# Editing a nanobody against a STAS domain-containing protein

The target is a STAS domain-containing protein from Peterkaempfera.

Target sequence: MKTLLRRSAEPPEPVYQDGLLQVVRTGHTGRLALRGDVDASNVNRLAGVLSAEARRPADPQGGPGSLHLELSDLEFMDVGGCRLLVHTALALFGDGERRLVLHGLAPHLRRVMRVVGWDRTPGLDIVLDGPYGFPTPSAH

Starting nanobody, numbered sequentially along the chain: QVQLQESGGGLVQAGGSLRLSCAASGNISSDSVMGWYRQAPGKEREFVAAILSDDKTVYADSVKGRFTISRDNAKNTVYLQMNSLKPEDTAVYYCASIFDLYWGQGTQVTVSS

Modelled complex:
Amino acid sequence: MKTLLRRSAEPPEPVYQDGLLQVVRTGHTGRLALRGDVDASNVNRLAGVLSAEARRPADPQGGPGSLHLELSDLEFMDVGGCRLLVHTALALFGDGERRLVLHGLAPHLRRVMRVVGWDRTPGLDIVLDGPYGFPTPSAH
Amino acid sequence: QVQLQESGGGLVQAGGSLRLSCAASGNISSDSVMGWYRQAPGKEREFVAAILSDDKTVYADSVKGRFTISRDNAKNTVYLQMNSLKPEDTAVYYCASIFDLYWGQGTQVTVSS
Repeated sequence: MKTLLRRSAEPPEPVYQDGLLQVVRTGHTGRLALRGDVDASNVNRLAGVLSAEARRPADPQGGPGSLHLELSDLEFMDVGGCRLLVHTALALFGDGERRLVLHGLAPHLRRVMRVVGWDRTPGLDIVLDGPYGFPTPSAH
Repeated sequence: QVQLQESGGGLVQAGGSLRLSCAASGNISSDSVMGWYRQAPGKEREFVAAILSDDKTVYADSVKGRFTISRDNAKNTVYLQMNSLKPEDTAVYYCASIFDLYWGQGTQVTVSS
């Protein structure tokens, strides 16, 4: 007598994939994992993916909520990708003060964002969870 | 190379209004996001307002409802209408091409009690 074990639900398909980048919804609407590389070859497509996800309802009877990006498997992102995240955060904040929450942003990208002042973008939250471990002390 | 020139600053009494202008020259990137920042003496530059490439607008909480950013693409000019001014709004106001990191020279706004 065999009992068929039901596998854990995994997202069946990425919401976007090319040779460099994979975007997967993790769990529920408004949470995406980015894996691989963001550069000029895919940044405009990624913009469309983020915009589309931002328009999806957070629950069946609610409007769109905040957008969460899991970036711990993001291996590379150029300055154009950083600009896209800032633009996305501004657009969300201008639409009901929604937030763009970045999880697992690599330390060197956090440094770049701080140097240019983009870490203080309205609506942008850079959280210090995920595989990069403990927060780095704030620079002054 | 982009050059930004602010104008329209000055001295105004609390409750008054000013309109700042920012004329841009040169090529602005296709994802052009223009904005205003301000810096009071001894403080770090802080965000005031931005207008996105699709004309959506974003404001800092401290100015929301009082300030309006707008753009005239034909004149390559961005405006900041500032109403109900408070002494706390006193600062040098800078126009910025946010992603290209170009800044104007600034225009002084002084709001007297």

All structures and binding outcomes here were computed, and none was measured.

## 1. F99→Q

The first variant, F99→Q in CDR3, underperformed the starting design in silico. The nanobody's F99 had rested against the target's R83, V86, H87 and W118, whereas the glutamine version could not be placed reliably. A polar amide was probably a poor substitute for a nonpolar group on this partly hydrophobic patch.

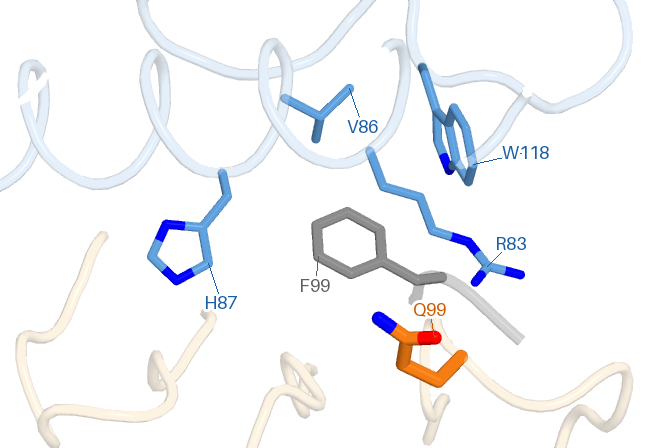
F99→Q laid onto the starting pose beside target R83, V86, H87 and W118, with the old side chain gray, the new one orange and target residues blue. In every panel, a dashed line is a polar contact in that particular model; only those that persist from model to model count as bonds in the text.

## 2. F99→W

F99→W was expected to hurt binding badly. Tryptophan kept the aromatic character of the nanobody's F99, yet the contacts with target R83, V86, H87 and W118 gave way to an uncertain binding mode. The double ring may have been too large for the site.

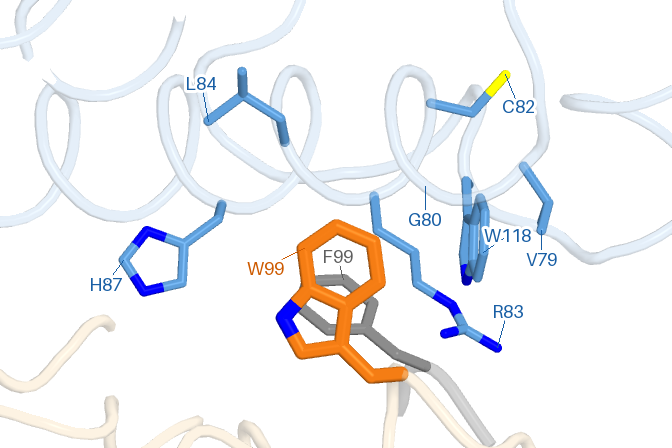
F99→W laid onto the starting pose, among target V79, G80, C82, R83, L84, H87 and W118.

## 3. S53→E

With S53→E in CDR2, the nanobody was expected to be a stronger binder. Serine had made a hydrogen bond to target H87. Glutamate kept such a bond and also lay against the histidine, while the nanobody's F99 gained contact with target L90. The longer side chain plausibly helped by offering both a good hydrogen-bond acceptor and more contact surface. This variant became the current lead.

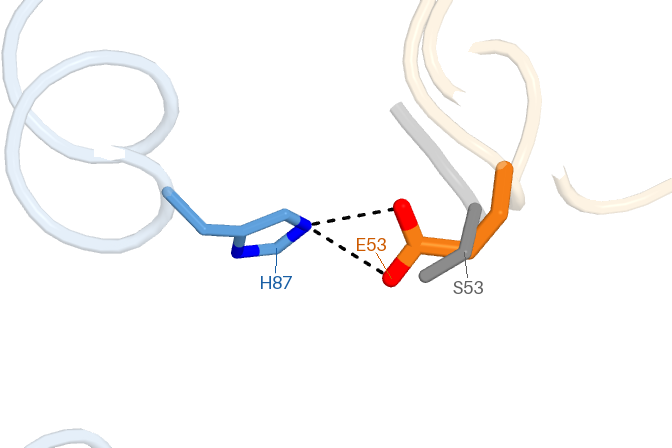
S53→E next to target H87.

## 4. Y59→D and F99→Y

Combining Y59→D in CDR2 with F99→Y was predicted to destabilize the complex severely. The nanobody's Y59 had only grazed target F93, while its F99 had met target R83, V86, H87, L90 and W118. No dependable binding mode emerged afterwards, and this variant alone could not separate the new charge from the new hydroxyl.

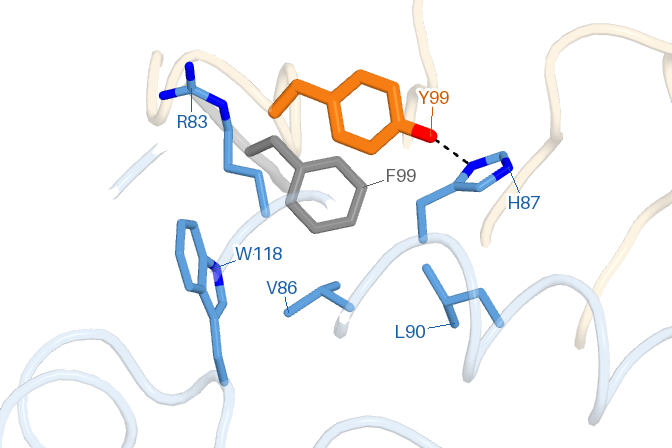
F99→Y with target R83, V86, H87, L90 and W118.

## 5. F99→Y

On its own, F99→Y also fell far below the current lead in silico. The placement was again uncertain, so this edit could account for the previous result without Y59→D. Tyrosine adds only a hydroxyl to phenylalanine, suggesting that the patch around target V86, L90 and W118 had little room for extra length or a polar tip.

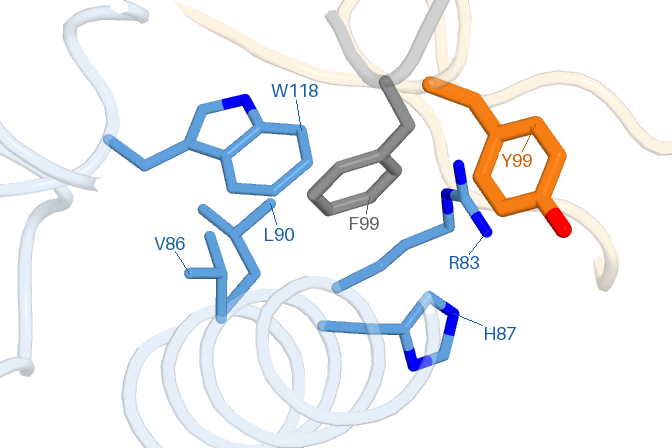
F99→Y laid onto the earlier design's pose, near target R83, V86, H87, L90 and W118.

## 6. V33→A

V33→A in CDR1 was expected to give a much weaker binder. Valine had made only light contact with target H87 and L90, yet with alanine the model could not settle on a complex. So faint a contact hardly explains the loss, though valine may also have supported the neighboring nanobody loops.

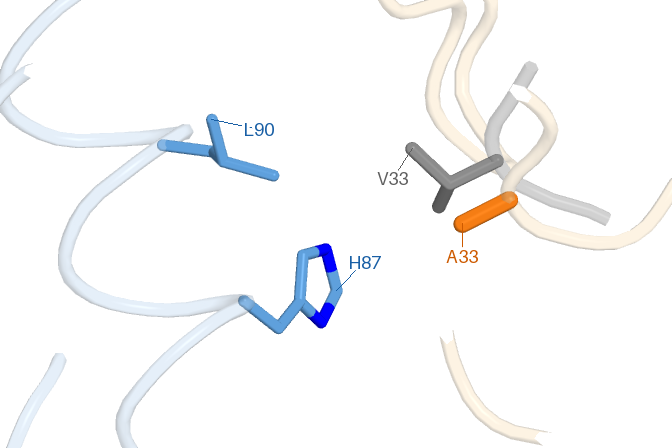
V33→A beside target H87 and L90.

## 7. I98→V

Shortening a CDR3 side chain through I98→V underperformed by a wide margin in silico. The backbone hydrogen bond from this position to target W118 survived, but the nanobody's F99 lost contact with target L90. Isoleucine's extra carbon may have helped seat the loop, although the visible change was small for so large an effect.

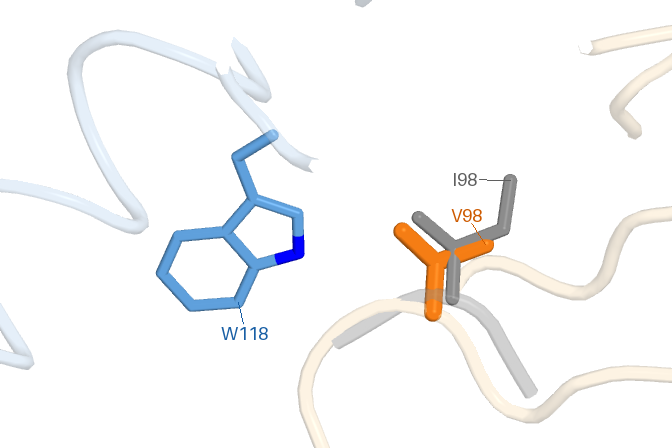
I98→V near target W118.

## 8. V33→L and L52→I

The pair V33→L and L52→I was expected to hurt considerably. In the current lead, V33 brushed target H87 and L90, and L52 in CDR2 leaned on target A91. The variant had no trustworthy placement. Both edits preserved hydrophobicity, which points to shape as the difficulty, but neither could be singled out.

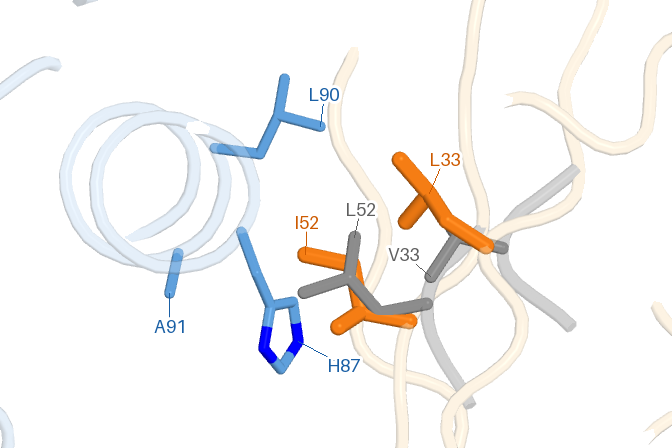
V33→L and L52→I with target H87, L90 and A91.

## 9. V33→P and F99→L

Together, V33→P and F99→L were predicted to stabilize the complex. Proline sat against target L90, which valine had only skimmed. Leucine gave up the phenyl ring's contacts with target L90 and W118, kept those with R83, V86 and H87, and added a backbone hydrogen bond to R83. The nanobody's I98 also reached target L90.

A smaller residue at 99 may have let CDR3 settle against the helix while proline stiffened CDR1, though the credit could not be divided here. Both edits joined E53 in the current lead.

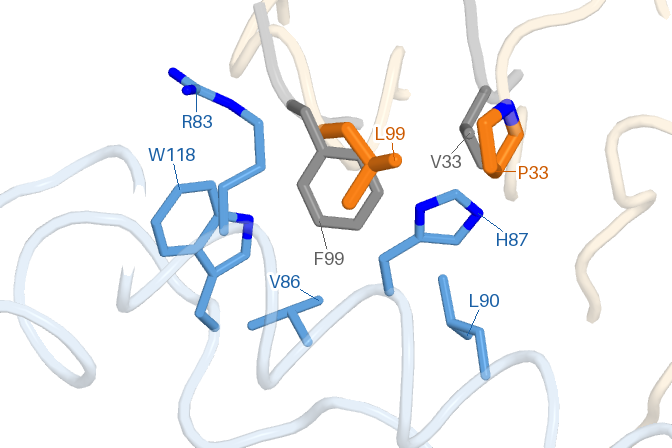
V33→P and F99→L against target R83, V86, H87, L90 and W118.

## 10. P33→V and I98→M

The variant carrying P33→V and I98→M was expected to be a far weaker binder. Valine returned to glancing contact with target H87 and L90. Methionine matched isoleucine's contacts, lying against target L90 and keeping the backbone hydrogen bond to W118. Losing proline's closer fit could have been responsible, but so could methionine's greater flexibility.

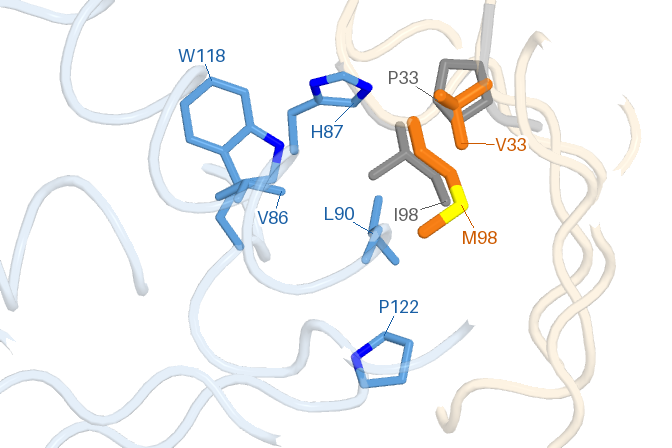
P33→V and I98→M among target V86, H87, L90, W118 and P122.

## 11. I98→W

I98→W was predicted to be strongly destabilizing. Isoleucine had combined side-chain contact with target L90 and a backbone hydrogen bond to W118, while tryptophan left the binding mode unresolved. Since the smaller valine had also fared poorly, position 98 seemed to need a closely matched size and shape.

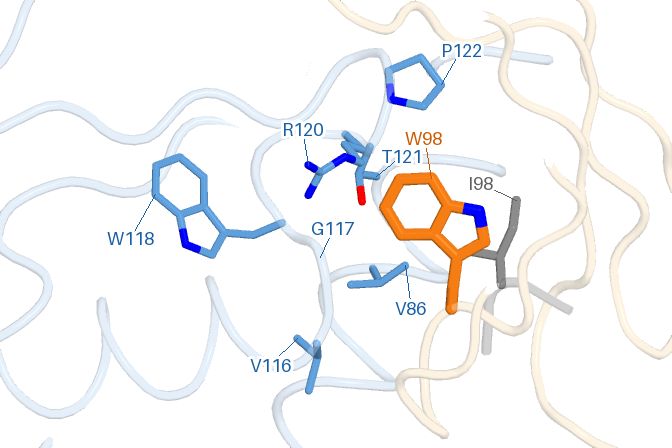
I98→W surrounded by target V86, V116, G117, W118, R120, T121 and P122.

## 12. P33→D

In silico, P33→D greatly underperformed the current lead. Proline's nonpolar ring had nestled against target L90, and the aspartate version could not be positioned with any certainty. Burying a carboxylate beside a leucine is generally costly, and the edit also removed proline's restraint on the backbone.

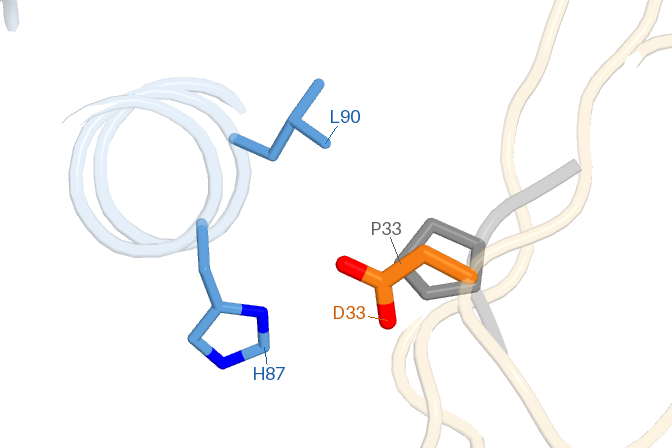
P33→D alongside target H87 and L90.

## 13. L101→F

L101→F in CDR3 was expected to hurt substantially. Phenylalanine touched target V116 and W118 as leucine had, but the nanobody shifted. Its I98 lost the backbone hydrogen bond to target W118, its E44 left target R120, and its P33 moved from target L90 to H87. New contacts from nanobody F47 and V58 to target L90 evidently did not compensate. The larger ring probably levered the binder out of position.

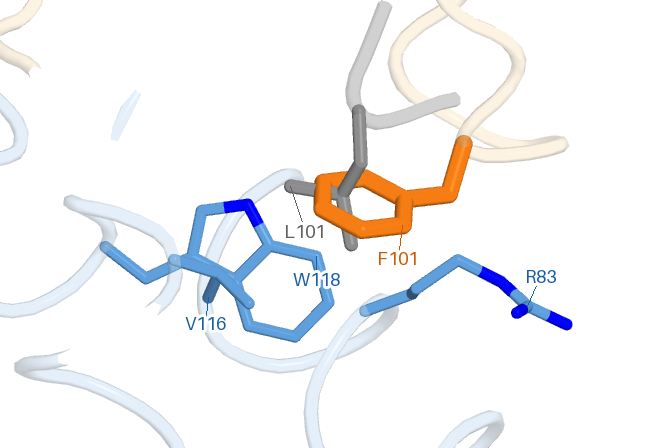
L101→F near target R83, V116 and W118.

## 14. Y59→W

Y59→W left predicted binding essentially unchanged. Like tyrosine, tryptophan only grazed target F93. This position apparently lay at the fringe of the interface, where a larger ring found little to gain or disturb. The current lead kept Y59.

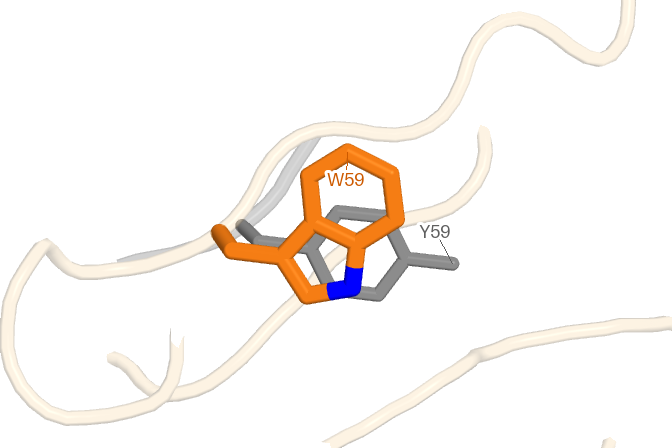
Y59→W, with no target residue close enough to be drawn.

## 15. L99→F

Restoring phenylalanine through L99→F made for a much weaker predicted binder. The ring regained contact with target W118, but the backbone hydrogen bond to target R83 disappeared. The nanobody shifted, bringing its V58 onto target G94 and taking its E44 off target R120.

This single edit showed that leucine mattered in the prediction, at least with P33 present. It also supported the inference that position 99 suited a compact nonpolar side chain.

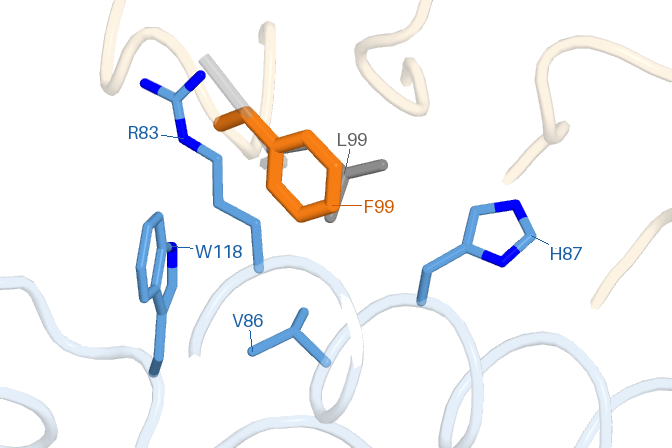
L99→F with target R83, V86, H87 and W118.

## 16. L101→G

The L101→G variant outperformed the current lead in silico. Glycine retained only faint contact with target V116 and W118, where leucine had pressed against both. The gains came elsewhere: the nanobody's framework residue Y37 met target R120, and its CDR2 residue K56 lay against target G94 and hydrogen-bonded to that residue's backbone.

Given the shift caused by phenylalanine, bulk at 101 may have hindered the fit of the rest of the nanobody. Glycine's backbone freedom could also have contributed. The edit was carried into the current lead.

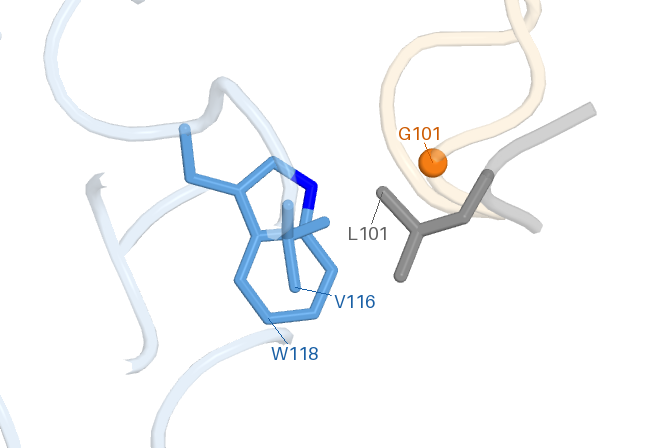
L101→G beside target V116 and W118.

## 17. Y59→R and L99→Y

Pairing Y59→R with L99→Y was predicted to destabilize the complex markedly. Arginine still skimmed target F93 but lost tyrosine's slight contact with target E97. The new Y99 touched target R83, V86 and H87 but not L90, and a hydrogen bond to R83's backbone replaced the one made by L99's own backbone.

The nanobody shifted, gaining contacts with target F93, G94 and E97 while its Y37 and E44 lost hold of target R120, including the E44 salt bridge. Earlier results made Y99 the likelier cause, though Y59→R was never tested alone.

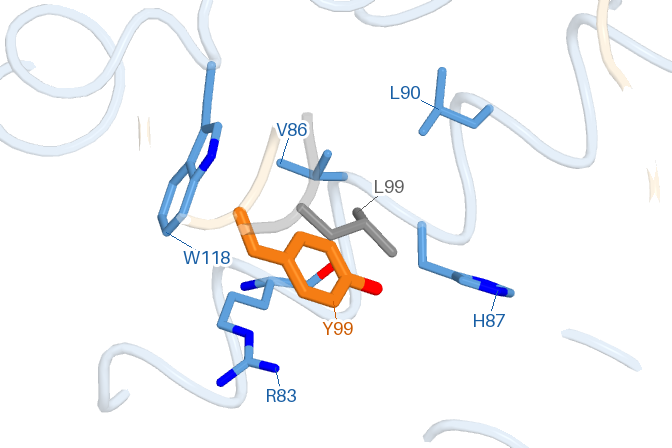
L99→Y among target R83, V86, H87, L90 and W118.

## What this target wants from a binder

The best design was variant 16, which carried V33→P, S53→E, F99→L and L101→G. It was expected to be a much stronger binder than the starting nanobody, and its interface was modelled with confidence.

Final sequence: QVQLQESGGGLVQAGGSLRLSCAASGNISSDSPMGWYRQAPGKEREFVAAILEDDKTVYADSVKGRFTISRDNAKNTVYLQMNSLKPEDTAVYYCASILDGYWGQGTQVTVSS

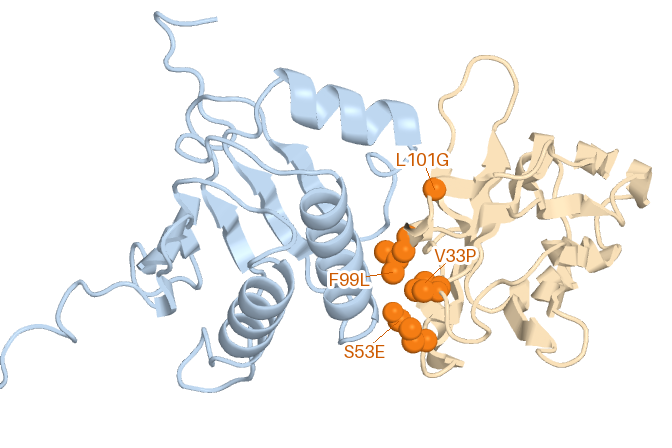
The whole final complex, with the target pale blue, the nanobody pale orange and the side chains that differ from the start as orange spheres.

The predictions favored closely fitting nonpolar side chains along the target helix bearing R83, V86, H87 and L90. The nanobody's P33, L52, I98 and L99 gathered around target L90, with the backbones of I98 and L99 hydrogen-bonding to target W118 and R83, respectively. Leucine was preferred at 99 and isoleucine at 98, while proline at 33 was supported but never compared with valine in isolation. Glutamate at 53 suited target H87, and glycine was the best residue tried at 101.

Residues that were never edited completed the modelled interface. Nanobody Y37 and E44 held target R120, F47 met target P122, and W103 engaged target V116 and G117. Nanobody K56 and V58 contacted target G94 and F93, and K64 formed a salt bridge with target E97, despite the nearby like charge of nanobody D61.

The predictions disfavored aromatic rings or glutamine at 99, a larger or smaller residue at 98, alanine or aspartate at 33, and added bulk at 101. Enlarging the ring at 59 offered nothing. Overall, they favored a binder compact enough in CDR3 to sit against the helix while its framework still reached target R120.